# A minibinder for a cofactor biosynthesis domain

The target is a dinitrogenase iron-molybdenum cofactor biosynthesis domain-containing protein from Desulfobulbus sp. All structures and binding outcomes here are computed predictions, not experimental observations.

Target sequence: MLIAIASTDGETVNEHFGRADRFLIYEIAEGRRHLLLIRRVNPWSAGDGSHEFSEERFTPLAASLADCARIYCSHIGQRPRQELEQRGITVVAGTRRISEITEEENAASP

Starting design: NRPFEIFIKIVPRREARALRRRLLGNPDYVLDPILPLPEGVVVFAYYRREDGPLTESDKRFVAAILRVLRRQSRRRWLARQ

A model of the two together, with the target as the first chain:
Amino acid sequence: MLIAIASTDGETVNEHFGRADRFLIYEIAEGRRHLLLIRRVNPWSAGDGSHEFSEERFTPLAASLADCARIYCSHIGQRPRQELEQRGITVVAGTRRISEITEEENAASP
Amino acid sequence: NRPFEIFIKIVPRREARALRRRLLGNPDYVLDPILPLPEGVVVFAYYRREDGPLTESDKRFVAAILRVLRRQSRRRWLARQ
């Protein structure tokens, strides 16, 4: 199982989903978590404070994260969260240390 | 357009020489020579040649991530002793 984490320092979940240009991709298997890769993305947010959702900007980003079952970010808007969840991707929002993400939290499905 | 990815591989030192030779022998990938090697554990960062070269921003970010991983890997290794 893969998870994606929006982080600028590798230690904290500290970046807004829509502004992130990099995600840390972790693999979770057999109760263990390890960093697999750093993935660059084009942020879907224009950074202009617009509240308007753009499917054309969002769809490529969602596709680049489609192999992930769960995304961690500090903040995410209601519409992007709904769109990710409709694609079967769980979103966990909140600033926290990456080390505080437990194996139980990642195994919350069956 | 597929996303640009920098792969991270963490191995025990005893396995590092073979892995390094394999990565350097693969023309599709580039091993970034600025990456430090932690004591007892070796961390490799590599990317597809066609996606490079890394920007200076990418290099700084990778270096920061590797420092974090070196600390975490050393602690986990020591805890298993």

The 81-residue binder meets the target with a strand and a helix. Binder F4, I6 and I8 form backbone hydrogen bonds with target R40, I38 and L36, respectively, joining the two chains edge to edge. The binder's second helix lies across target R22, L24 and the loop from T8 to E11.

## Step 1: E5Y/S57N

The E5Y/S57N variant is predicted to bind far more weakly than the starting design. Binder E5 lies against target L37 and forms a salt bridge with R39, whereas neutral tyrosine only leans on R39. Asparagine gives up the hydrogen bond from binder S57 to target R22. Either loss could be responsible.

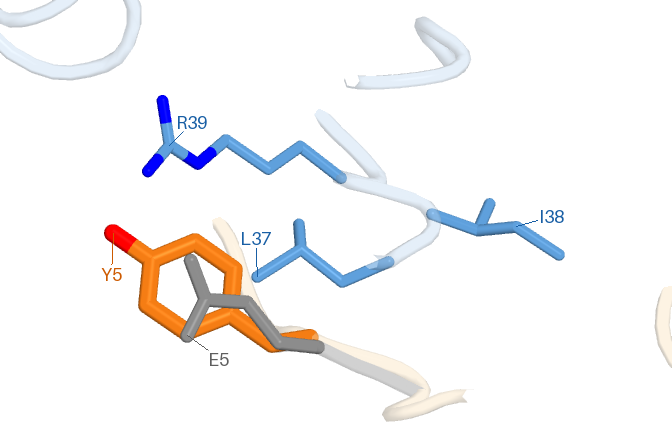
E5Y beside target L37, I38 and R39, with the old side chain gray, the new one orange and target residues blue. In every panel, a dashed line is a polar contact in that particular model; the discussion ignores those that don't recur across predictions.

## Step 2: P3Q/I6R

P3Q/I6R is highly unfavorable for predicted binding. Glutamine keeps proline's contact with target S64 but loses R39. Binder R6 brings positive charge close to target R40, and repulsion may explain why the pose shifts: binder positions 4 and 6 lose their backbone hydrogen bonds, and I8 bonds to target I38.

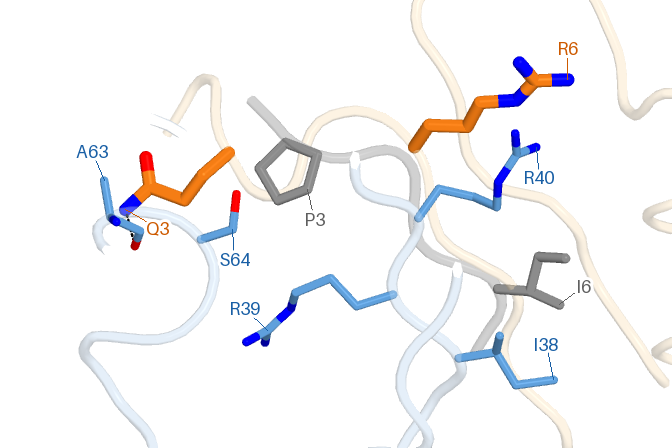
P3Q/I6R near target I38, R39, R40 and S64.

## Step 3: D58E/V62S

The computed verdict on D58E/V62S is reduced binding. Binder D58 pairs with target R22 and R40, while the longer glutamate pairs only with R40. Position 62 just grazes target I38 as valine or serine. A poorer fit at 58 or added polarity at 62 may be the cost.

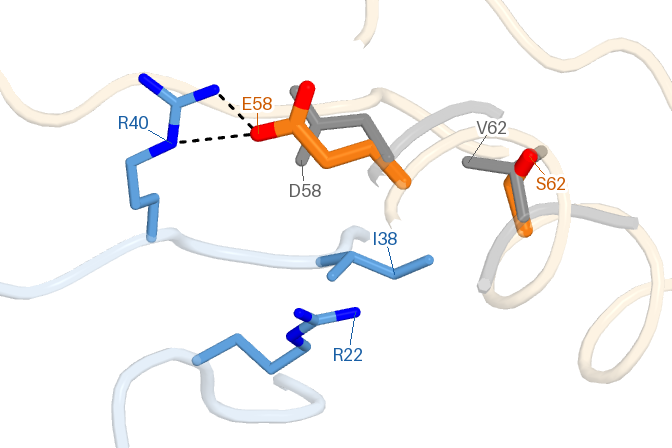
D58E/V62S with target R22, I38 and R40.

## Step 4: F4W/F7K

With F4W/F7K, predicted binding declines. Tryptophan preserves the backbone bond and packing with target R40, though binder P3 loses target S64. Lysine scarcely reaches target L37, against which binder F7 rests, so lost hydrophobic contact is a plausible cause.

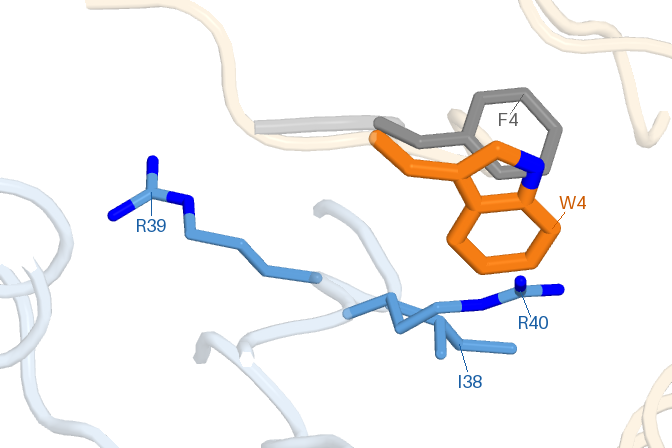
F4W alongside target I38, R39 and R40.

## Step 5: I6Y/F61R

Modelled binding after I6Y/F61R is much worse than that of the best design so far. Tyrosine keeps the backbone bond to target I38 and adds packing there. Binder F61 nestles among target T8, R22, L24 and I38. Arginine retains only R22, a like charge, and its new salt bridge to target D21 apparently cannot compensate.

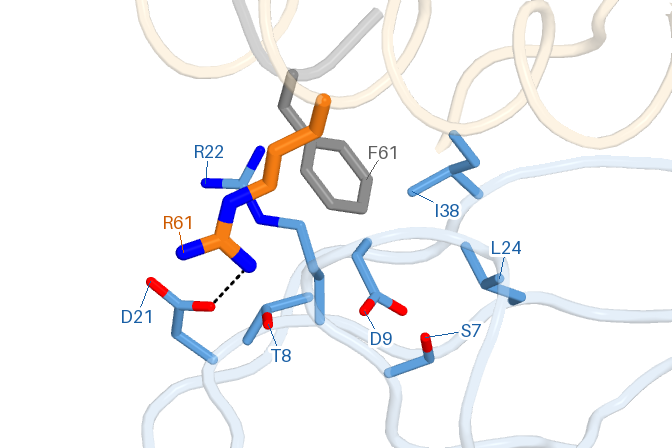
F61R among target T8, D21, R22, L24 and I38.

## Step 6: I65L/V68G

The I65L/V68G mutant looks like a wash in the predictions. Leucine extends binder position 65 from target L24 to L35 and I38, while glycine largely surrenders valine's contacts with target G10 and E11. Binder Q72 gains a hydrogen bond to the G10 backbone, and binder L69 leaves target L35. Gains and losses may cancel, so the mutations are not kept.

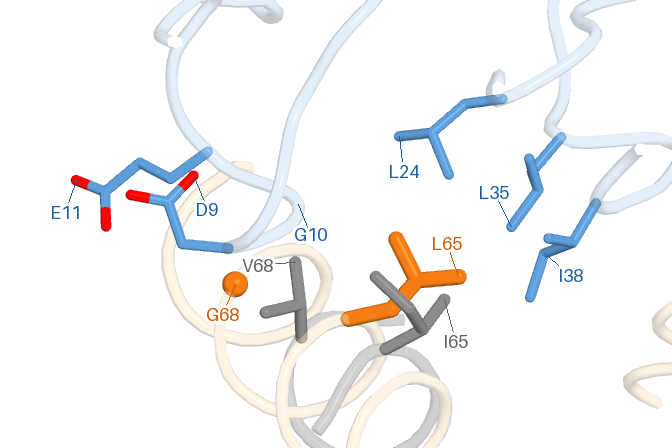
I65L/V68G with target G10, E11, L24, L35 and I38.

## Step 7: E5M/F61N

The E5M/F61N variant is expected to be a much weaker binder than the best design so far. Methionine cannot form the salt bridge to target R39, and small, polar asparagine seems ill suited to the patch around target L24 and I38. No reliable pose emerges, so the new contacts are unknown.

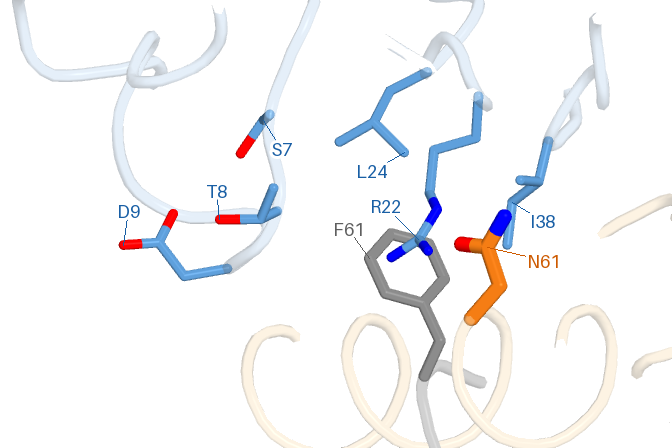
F61N at the site of target T8, R22, L24 and I38.

## Step 8: F61L/V62A

F61L/V62A is strongly unfavorable for computed binding. Leucine still touches target R22, L24 and I38, exchanging T8 for D9, and alanine is as peripheral to I38 as valine. The contacts hardly explain so large a drop. The flat aromatic ring may matter, or V62 may support the binder's fold.

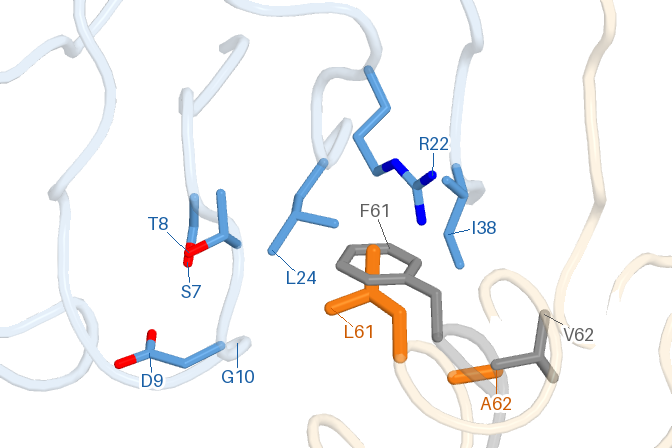
F61L/V62A near target T8, D9, R22, L24 and I38.

## Step 9: S57Y/V62W

The predicted verdict on S57Y/V62W is sharply reduced binding. Tyrosine replaces serine's hydrogen bond to target R22 with packing, and tryptophan reaches target I38, while binder L69 loses target L35. The added bulk may disturb how the helix sits.

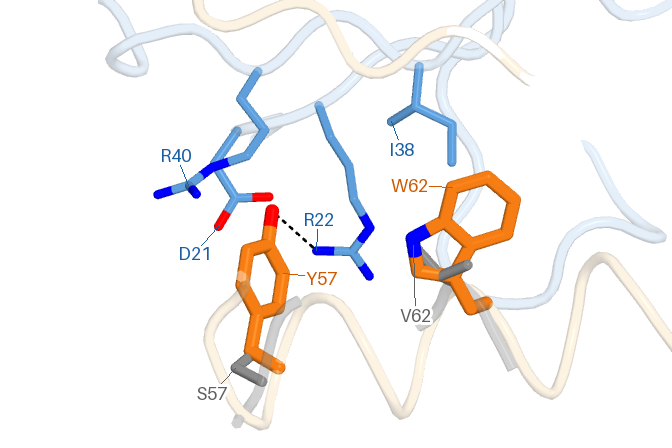
S57Y/V62W beside target D21, R22, I38 and R40.

## Step 10: I6H/D58Y

After I6H/D58Y, the modelled outcome is a steep decline. Histidine puts a polar ring into the strand opposite target I38, and tyrosine replaces the carboxylate between target R22 and R40 with a bulky group. The pose is too uncertain to show what either does.

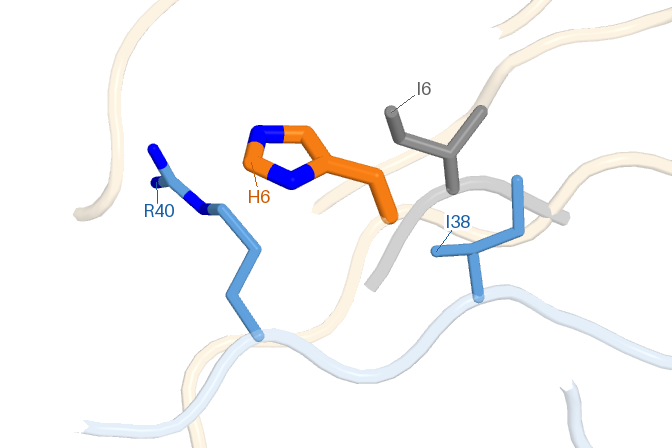
I6H near target I38 and R40.

## Step 11: F4M/A64M

Predicted binding after F4M/A64M is better than that of the best design so far. Binder M4 keeps the backbone bond and packing with target R40. Binder M64 reaches target D9, where alanine makes no steady contact, and binder I65 gains target I38 as L69 loses L35. The longer reach at 64 may help, though neither mutation is tested alone. Both are carried forward.

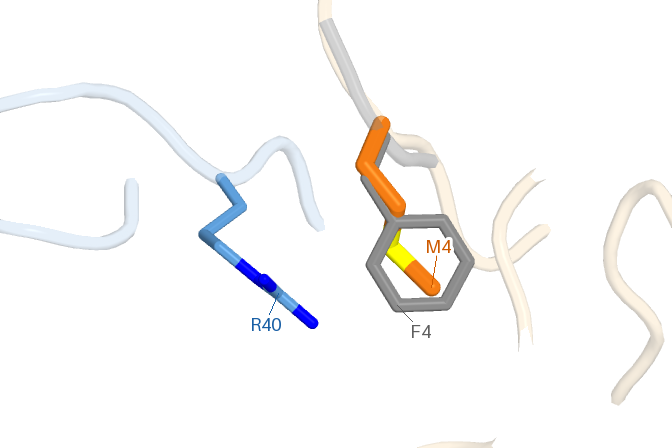
F4M next to target R40.

## Step 12: P3D/I6L

The P3D/I6L mutant looks like a large step backward in the model. Aspartate loses proline's packing with target R39 and S64 and forms no salt bridge with the nearby arginines. Leucine keeps the backbone bond to target I38, but binder I8 loses target L35 and binder I65 loses I38. Rigid proline and strand-favoring, beta-branched isoleucine may both help position this segment.

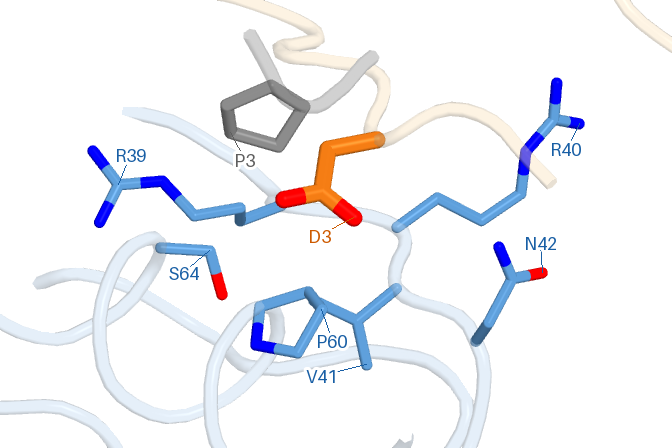
P3D near target R39, R40, V41, N42 and S64.

## Step 13: F7P/I8L

The F7P/I8L variant is predicted to bind much more weakly than the best design so far. Leucine retains the contacts with target L35 and L36 and adds I38. Proline loses most of phenylalanine's contact with target L37 and, lacking a backbone NH, probably suits the binder's strand poorly.

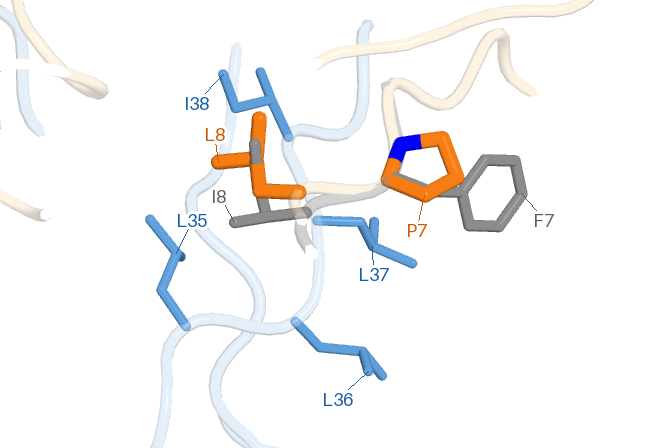
F7P/I8L along target L35, L36, L37 and I38.

## Step 14: R71Y/R75E

R71Y/R75E is neutral for predicted binding and is not adopted. Tyrosine removes the salt bridge from binder R71 to target E11, while position 75 has no lasting target contact before or after. That bridge appears to contribute little.

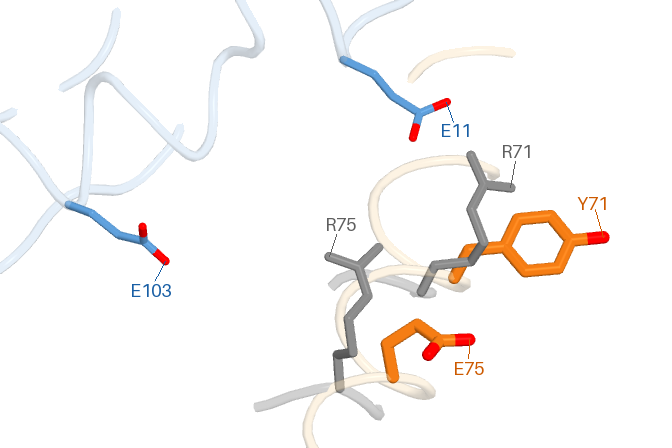
R71Y/R75E with target E11 and E103.

## Step 15: P3T/F7P

The modelled verdict on P3T/F7P is reduced binding. Threonine keeps target R39 but loses S64, and binder P7 again only brushes target L36 and L37. The drop is smaller than with F7P/I8L, hinting that I8L carries a cost of its own.

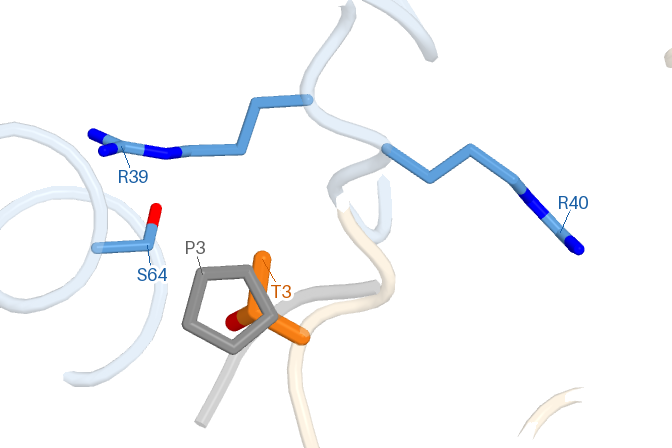
P3T beside target R39, R40 and S64.

## Step 16: D32Y/V41R

D32Y/V41R brings a predicted improvement, and both mutations are kept. Neither binder position, 32 in a loop or 41 in a strand, touches the target steadily before or after, so the contacts offer no explanation. An effect on the binder's fold or overall charge is possible.

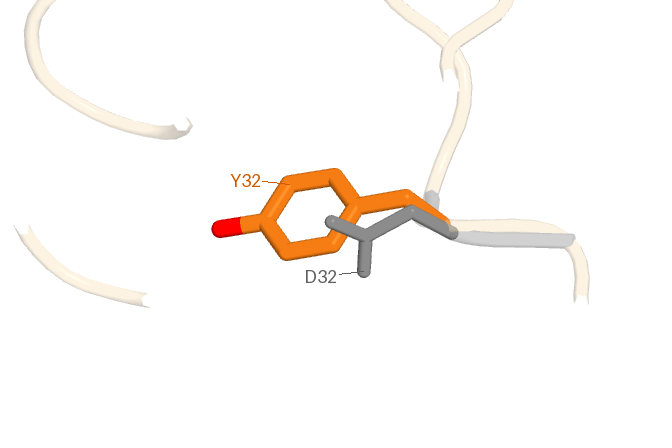
D32Y, with no target residue close enough to be drawn.

## Step 17: D58G/R71M

Computed binding after D58G/R71M is on par with that of the best design so far, which stays unchanged. Glycine removes the salt bridges to target R22 and R40, and methionine removes the one to target E11. These bridges seem dispensable, so the declines in steps 3 and 10 more likely reflect larger side chains at 58 or the accompanying mutations.

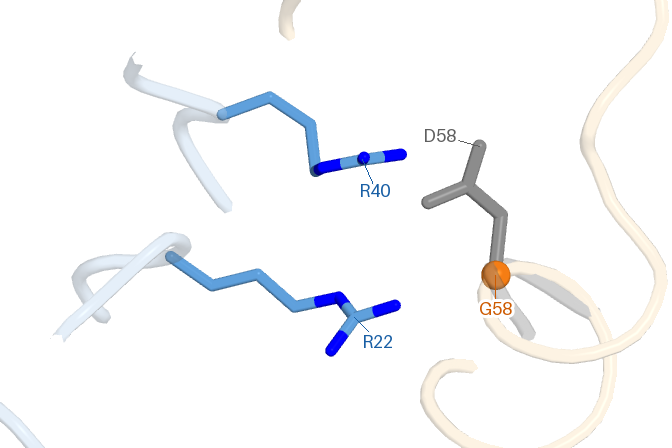
D58G with target R22 and R40.

## What the target wants from a binder

The best design overall carries F4M/D32Y/V41R/A64M. It is predicted to bind far better than the starting design, with a confidently modelled interface.

Final design: NRPMEIFIKIVPRREARALRRRLLGNPDYVLYPILPLPEGRVVFAYYRREDGPLTESDKRFVAMILRVLRRQSRRRWLARQ

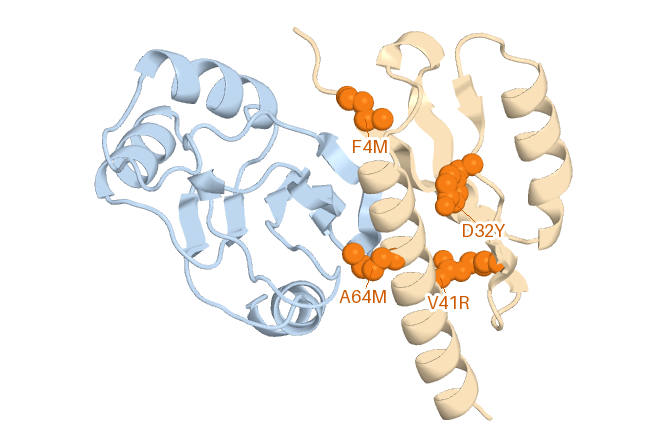
The final complex, with the target pale blue, the binder pale orange and side chains that differ from the start as orange spheres.

Because every step pairs mutations, preferences at single positions are inferences. The predictions favor a binder strand whose positions 4, 6 and 8 hydrogen-bond to the backbone of target R40, I38 and L36. They favor proline at 3, glutamate at 5 facing target R39, beta-branched isoleucine at 6 and 8, and phenylalanine at 7 over target L37.

On the binder's helix, the predictions favor aromatic F61 among target T8, R22, L24 and I38, with an aliphatic side chain at 65. Small, polar S57 by target R22 and valine at 62 are best retained. Methionines at 4 and 64 help as a pair, as do Y32 and R41 away from the interface. Binder positions 68 and 71 appear tolerant, and 58 accepts glycine.

The predictions disfavor arginine at binder position 6 or 61, close to the target's own arginines, as well as proline or lysine at 7 and large aromatic rings at 57, 58 or 62.